The target is an acylphosphatase-like domain-containing protein from Niabella.

Target sequence: MITIEISIKGAPVHAAILEQLEQKARELSITGTLTRNSDGTSVLLSSGTEADVTNYVNWFENLSRQQGFRPEVKNIAFKAFYKFSVS

Starting minibinder sequence: NANFTKEELEFVLSFLEDNVQEGQISPSDARKVMRRLFKDAEKAKEFLEIARQLSQLKPSDERAMARVMRRYRRLMPELLQ

Backbone model:
Amino acid sequence: MITIEISIKGAPVHAAILEQLEQKARELSITGTLTRNSDGTSVLLSSGTEADVTNYVNWFENLSRQQGFRPEVKNIAFKAFYKFSVS
Amino acid sequence: NANFTKEELEFVLSFLEDNVQEGQISPSDARKVMRRLFKDAEKAKEFLEIARQLSQLKPSDERAMARVMRRYRRLMPELLQ
Repeated sequence: MITIEISIKGAPVHAAILEQLEQKARELSITGTLTRNSDGTSVLLSSGTEADVTNYVNWFENLSRQQGFRPEVKNIAFKAFYKFSVS
Repeated sequence: NANFTKEELEFVLSFLEDNVQEGQISPSDARKVMRRLFKDAEKAKEFLEIARQLSQLKPSDERAMARVMRRYRRLMPELLQ
């Protein structure tokens, strides 16, 4: 089990993208949070098996290229979340 | 409360406070969870076991962590009903 932190810059995360993030997290058994900051940046925390989180991050990096996001990926200490939440 | 020692109660409260700070649950939800745990000794025991395992298991032990996470993901919605 690992946790990856992605700092999302360049563009805000719109409602349609939030839905894609939640749906893909369900598909890959990802738990965590998406926090949208007042400065227009967002932080995505993704927890799960190494394989599942790697697949989720790779998928998100492809989405980011399409959307113009500038993701910054960082390994952090594992955090257990019981669901995927948007705050 | 009869379902927890003082030390166990302090641990469970700290665990739930971390969930609130992370944005997983509201303060109101944390109070609801605690009320359910005070009323249901079997769920209190299960929740305490899950919380201890999440703090003690190595994250690299993916098989054991996956089992604990499955129990956690099932139990939390039940406590929040």

All the structures and changes in binding described here come from computation, not measurement.

## Variant 1: Asp29→Glu and Leu75→Ile

Binder Asp29 sits in helix 2 and Leu75 in helix 4, and neither keeps a consistent contact with the target. With Asp29→Glu and Leu75→Ile together, computed binding goes up, and this variant becomes the current lead. The new side chains make no lasting contact either, so their contacts do not explain the gain, and it cannot be assigned to one mutation.

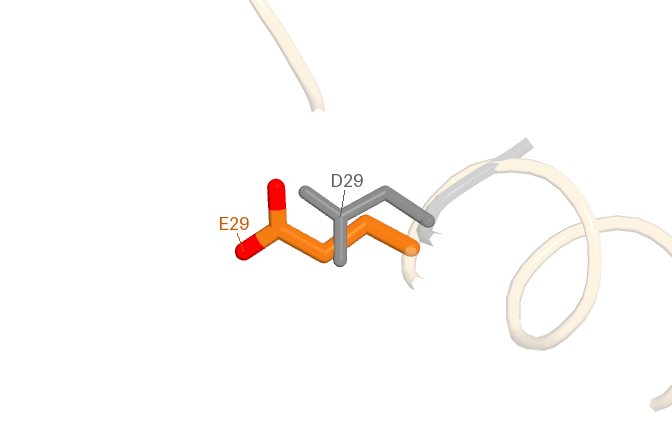
Asp29→Glu, with no target residue near enough to draw; in the close-ups the old side chain is gray, the new one orange and target residues blue. Each close-up shows one of several predicted models, with close polar atoms joined by dashes; the text follows the consensus of the predictions, so the two can differ.

## Variant 2: Pro77→Phe

Pro77→Phe replaces a helix 4 residue of the binder that rests against target Tyr82. The mutation is predicted to be deleterious and is not kept. Phe77 fails to settle on the target, and although binder Leu80 now reaches Tyr82, binder Arg73 lets go of target Thr31. The compact proline ring probably suits this spot better than a bulky aromatic one.

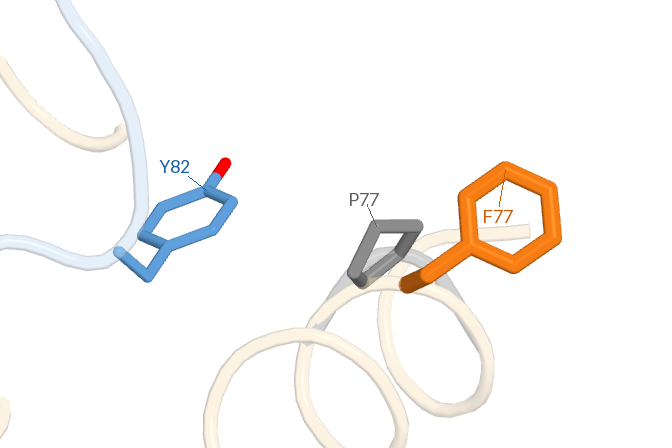
Pro77→Phe beside target Tyr82.

## Variant 3: Gln24→Val and Met76→Leu

Binder Gln24, in a loop, lies against target Phe81 and Tyr82 and hydrogen-bonds to Ser85 and the backbone of Gly32, Tyr82 and Lys83. Binder Met76, in helix 4, touches Tyr82. Combining Gln24→Val with Met76→Leu gives a design far inferior by the score, and the current lead stands.

Leu76 still meets Tyr82, while Val24 gives up the hydrogen bonds and lies against Ala80 and Phe81. The pose shifts, bringing binder Glu29 to target Tyr82 and Lys83 and taking binder Leu54 off Ala80. A short, branched valine may fit the loop poorly, but the leucine could also be responsible.

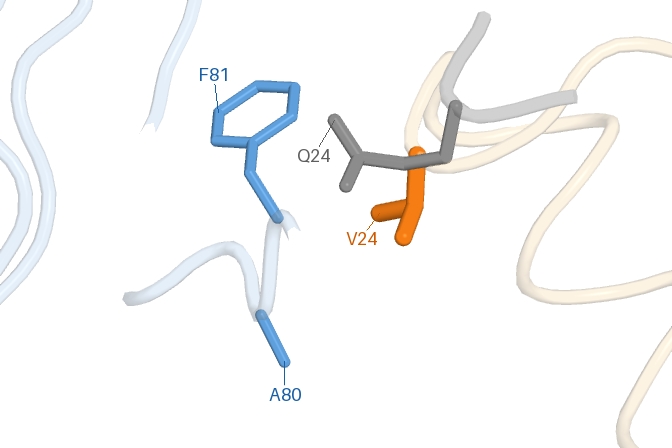
Gln24→Val near target Ala80 and Phe81, with the old binder laid onto the new pose.

## Variant 4: Tyr72→Met

In the current lead, helix 4 lays Tyr72 across target Ala80, Phe81 and Tyr82. With Tyr72→Met, computed binding goes down sharply, and the tyrosine stays. The binder can no longer be placed on the target with confidence, so there are no new contacts to interpret. A flexible methionine presumably cannot stand in for the broad, rigid ring on this partly aromatic surface.

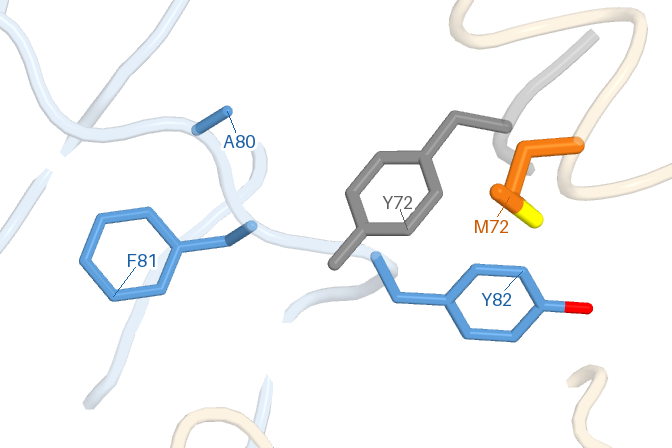
Tyr72→Met with target Ala80, Phe81 and Tyr82.

## Variant 5: Pro59→Ala

Pro59→Ala alters a binder loop residue that touches target Phe78 and forms a main-chain hydrogen bond with the backbone of target Met1. The change is predicted to be neutral, and the current lead keeps its proline. Ala59 preserves both interactions and also leans on Met1. That suggests the placement of the backbone matters more here than the proline ring.

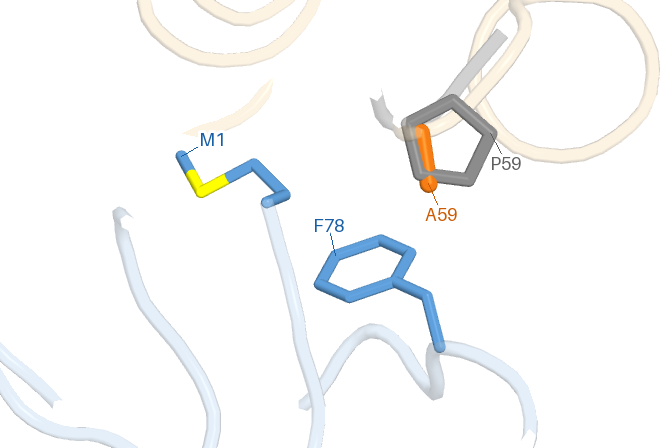
Pro59→Ala beside target Met1 and Phe78.

## Variant 6: Glu62→Gly and Met65→Gln

Both Glu62→Gly and Met65→Gln fall in binder helix 4. Glu62 hydrogen-bonds to the backbone of target Met1 and Glu50 and lies against Met1 and Thr49, while Met65 covers Met1 and Phe78. The pair is predicted to be strongly deleterious and is dropped.

Gly62 only grazes Met1. Gln65 stays against Met1 and hydrogen-bonds to its backbone, but loses Phe78, and binder Pro59 comes away from both residues. The grip around the target's N-terminus seems to loosen as a whole, though the two mutations cannot be separated.

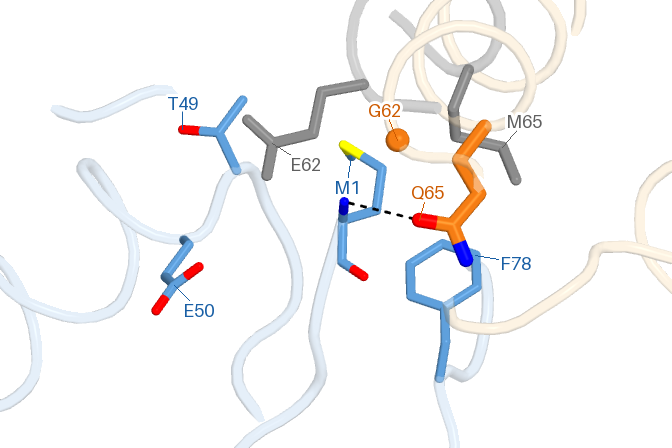
Glu62→Gly and Met65→Gln with target Met1, Thr49, Glu50 and Phe78.

## Variant 7: Gln24→Met and Met76→Asn

Gln24→Met removes the binder glutamine that hydrogen-bonds around target Tyr82, Lys83 and Ser85, and Met76→Asn puts a small amide where methionine touches Tyr82. Computed binding stays about level, so neither is carried forward from this variant.

Met24 stretches along target Lys79, Ala80 and Phe81, Asn76 remains against Tyr82, and binder Glu29 picks up a hydrogen bond to Tyr82 and a salt bridge to Lys83. Evidently the glutamine's hydrogen bonds can be traded for other contacts. Both mutations may be harmless, or their effects may cancel.

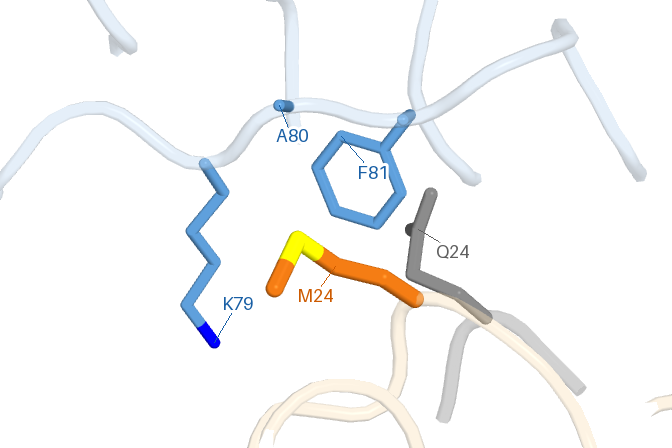
Gln24→Met along target Lys79, Ala80 and Phe81, with the old binder laid onto the new pose.

## Variant 8: Ser60→Ala and Tyr72→Leu

Binder Ser60, in a loop, just brushes target Met1, whereas Tyr72 spans target Ala80 through Tyr82. The variant carrying Ser60→Ala and Tyr72→Leu is much inferior by the score and is set aside. Again the prediction offers no reliable binding arrangement. Losing the ring is the likelier cause, since methionine at 72 had the same effect alone, but a contribution from Ala60 is not excluded.

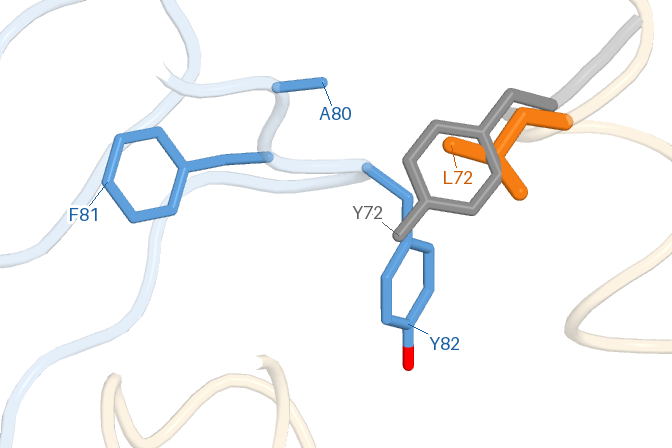
Tyr72→Leu with target Ala80, Phe81 and Tyr82.

## Variant 9: Gln24→Gly and Met65→Ile

Gln24→Gly strips the side chain from the binder loop beside target Phe81 and Tyr82, and Met65→Ile introduces a branched residue over target Met1 and Phe78. Computed binding goes down steeply, leaving the current lead in place.

Gly24 retains only a backbone hydrogen bond to target Ser85. Ile65 keeps the methionine's partners, but binder Glu62 loses target Thr49 and Glu50, and Arg73 loses Thr31. New contacts from binder Glu29 to Lys83 and Leu80 to Tyr82 apparently fall short of compensating. Either the emptied loop position or a disturbed helix 4 could account for the drop.

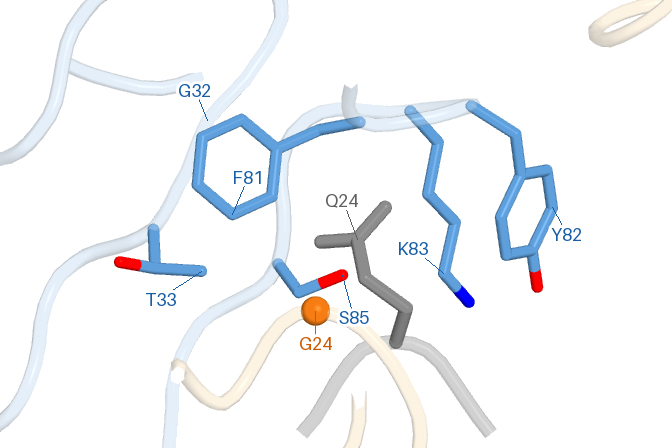
Gln24→Gly with target Gly32, Thr33, Phe81, Tyr82, Lys83 and Ser85.

## Variant 10: Pro59→Glu and Glu62→Ala

Binder Pro59 and Glu62 both hydrogen-bond to the backbone of target Met1, and Glu62 also reaches Thr49 and Glu50. Together, Pro59→Glu and Glu62→Ala are predicted to be highly deleterious, and neither is retained.

Glu59 lies against target Ala77 and Phe78 and hydrogen-bonds to the Phe78 backbone, while Ala62 has no persistent partner. Neither position now holds Met1, which probably costs more than the added contact with Phe78 returns.

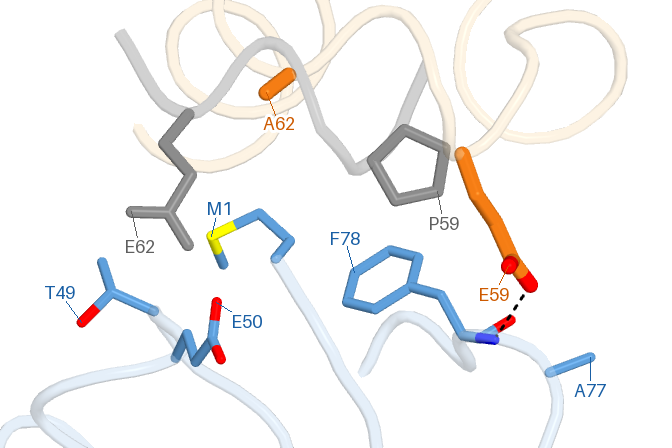
Pro59→Glu and Glu62→Ala with target Met1, Thr49, Glu50, Ala77 and Phe78.

## Variant 11: Tyr72→Arg

Tyr72→Arg puts a long, positively charged side chain where the binder's ring covers target Ala80, Phe81 and Tyr82. By the score the result is far inferior, so tyrosine remains. Arg72 hydrogen-bonds to the Ala80 backbone and touches Tyr82, but loses Phe81, while binder Leu54 and Arg73 leave target Ala80 and Thr31, respectively. As with methionine and leucine, the likely shortcoming is the missing aromatic ring.

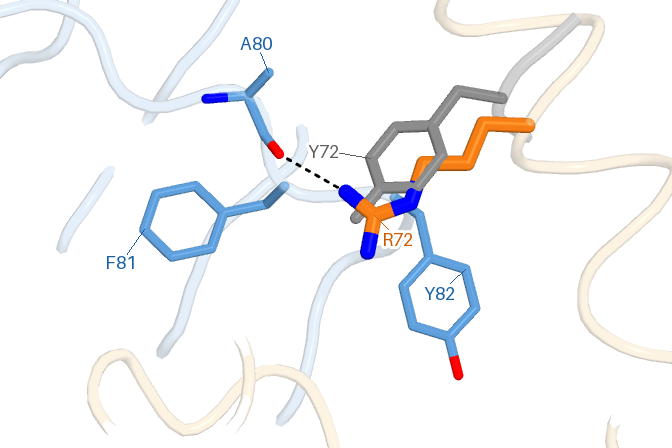
Tyr72→Arg with target Ala80, Phe81 and Tyr82.

## Variant 12: Gln24→Met

Here Gln24→Met is made alone, replacing the binder's hydrogen-bonding contact with the target around Tyr82 while leaving Met76 intact. The mutation is predicted to be beneficial, and this variant becomes the current lead.

Met24 again runs along target Lys79, Ala80 and Phe81. Binder Glu22 exchanges its packing against Lys79 and Phe81 for a backbone hydrogen bond to Lys79, Leu54 leaves Ala80, and Glu29 now lies against Tyr82 and hydrogen-bonds to it. A long, pliable, nonpolar side chain seems to follow this stretch well, where valine and glycine may be too short. Comparison with variant 7 implies that Met76→Asn cancelled the gain there, perhaps because asparagine offers Tyr82 less nonpolar surface.

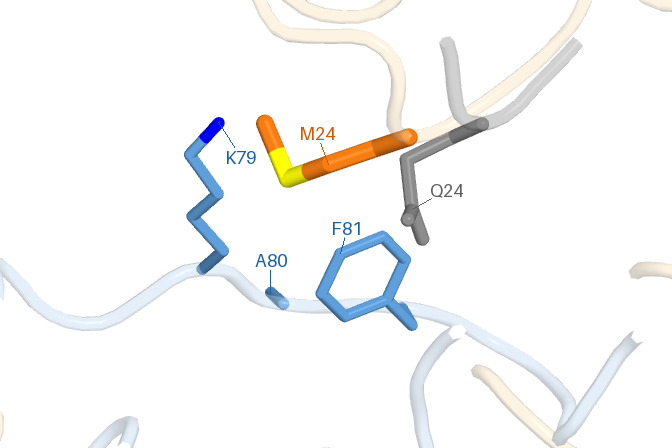
Gln24→Met along target Lys79, Ala80 and Phe81, with the old binder laid onto the new pose.

## Variant 13: Ile25→Thr and Met69→Tyr

Binder Ile25, in the loop, rests on target Tyr82, and Met69, in helix 4, touches target Met1 and Ala80. With Ile25→Thr and Met69→Tyr, computed binding goes down, and both are discarded.

Thr25 hardly reaches Tyr82. Tyr69 keeps the methionine's partners, adds Phe78 and Phe81, and hydrogen-bonds to Thr31 and the Phe81 backbone, so a richer set of contacts does not guarantee a better prediction. Weaker packing at 25 may outweigh those additions, or the tyrosine may carry a cost of its own.

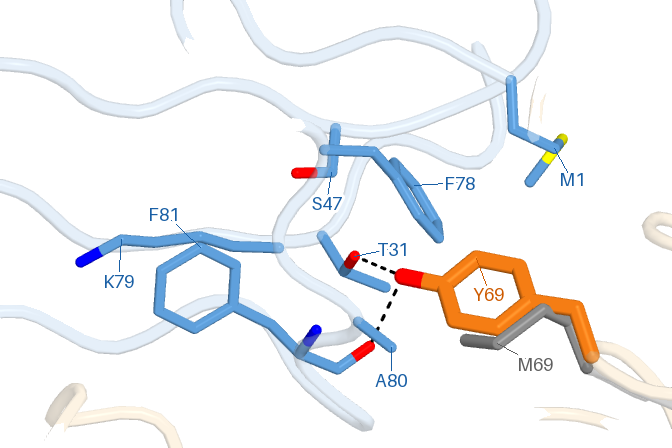
Met69→Tyr among target Met1, Thr31, Ser47 and Phe78 through Phe81.

## Variant 14: Ile25→Asn and Ser60→Gly

Ile25→Asn makes the binder's loop contact with target Tyr82 polar, and Ser60→Gly removes a side chain that only skims target Met1. This combination is inferior by the score, and the current lead is unchanged.

Asn25 scarcely meets Tyr82 and Gly60 has no stable contact, although binder Pro59 now leans on Met1. Both polar replacements at 25 weaken the same contact, which suggests that Tyr82 prefers a nonpolar neighbor there, but neither was tested alone.

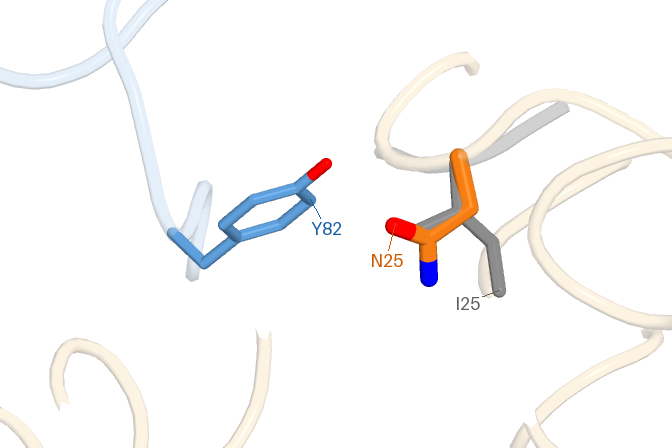
Ile25→Asn beside target Tyr82.

## Variant 15: Pro59→Leu and Glu62→Met

Pro59→Leu and Glu62→Met place large nonpolar side chains at the binder positions that hydrogen-bond to target Met1. Glu62 also bonds to the backbone of target Glu50, despite sitting near that residue's like charge. Computed binding falls a long way, and the pair is not adopted.

Leu59 keeps target Phe78 but loses the bond to Met1, and Met62 finds no lasting partner. Binder Met69 gains Phe78 as Met65 loses it. Any relief of charge repulsion appears small beside the lost hydrogen bonds.

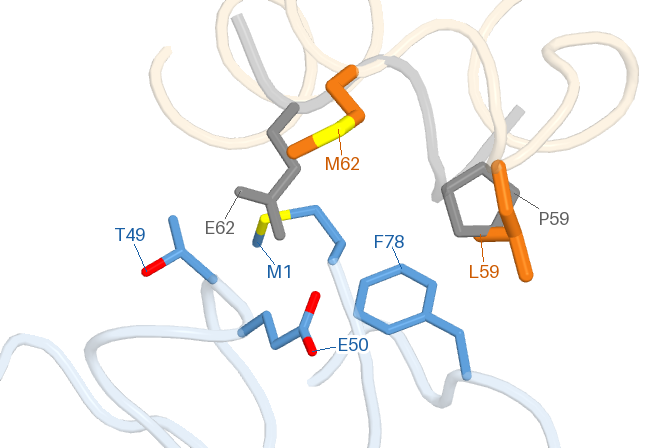
Pro59→Leu and Glu62→Met with target Met1, Thr49, Glu50 and Phe78.

## Variant 16: Glu62→Trp

Glu62→Trp changes only the binder glutamate that engages target Met1, Thr49 and Glu50. It is predicted to be deleterious, and the glutamate stays. Trp62 makes just a glancing contact with Met1, and a new hydrogen bond from binder Arg73 to the backbone of target Ser29 does not appear to make up for that. This isolated change supports the inference that the site favors a carboxylate able to accept backbone hydrogen bonds.

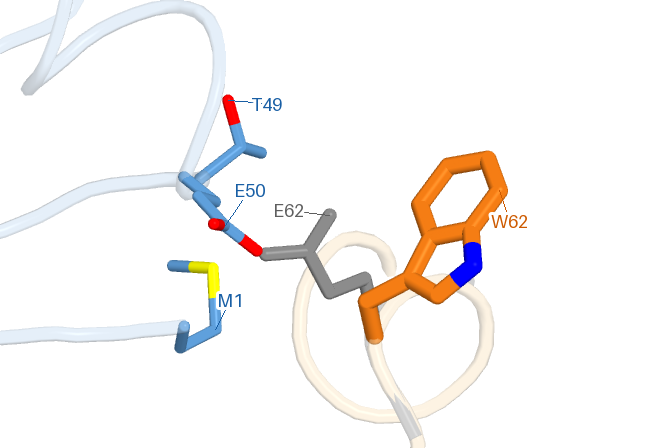
Glu62→Trp with target Met1, Thr49 and Glu50.

## The resulting design

The best design is variant 12, which carries Gln24→Met, Asp29→Glu and Leu75→Ile. It is far superior to the starting design by the score, and its interface is predicted with confidence.

Final sequence: NANFTKEELEFVLSFLEDNVQEGMISPSEARKVMRRLFKDAEKAKEFLEIARQLSQLKPSDERAMARVMRRYRRIMPELLQ

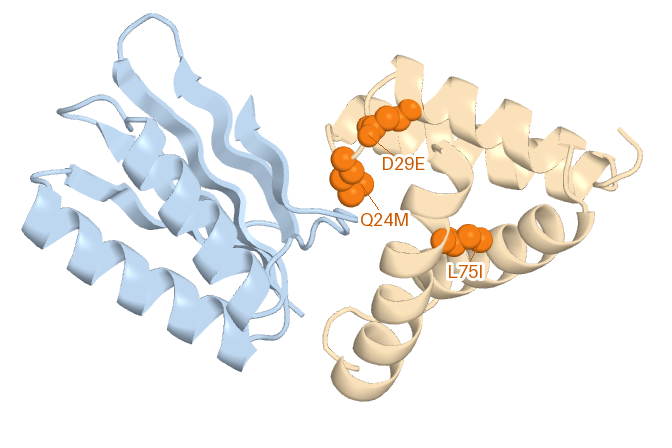
The whole final complex, with the target pale blue, the binder pale orange and the side chains that differ from the start as orange spheres.

## What this target wants from a binder

The predictions favor a binder that covers the target's Phe78 to Lys83 loop with mostly nonpolar side chains. Tyrosine at binder position 72 looks essential among the residues tried, since every variant with methionine, leucine or arginine there fares much worse. Methionine is preferred at 24, along target Lys79 to Phe81, and Pro77 is better kept than swapped for phenylalanine. Paired mutations suggest, less firmly, keeping nonpolar Ile25 and Met76 against target Tyr82. At the edges of this patch, binder Glu22 and Glu29 form modelled salt bridges with target Lys79 and Lys83, respectively.

Around target Met1, the predictions favor backbone hydrogen bonding, supplied by binder Glu62 and the main chain of residue 59, where proline or alanine serves. Binder Met65 and Met69 add nonpolar cover, though neither was changed alone. The changes to avoid are removing the ring at 72, giving up the carboxylate at 62 and, more tentatively, putting short side chains at 24, polar ones at 25 or large ones at 59.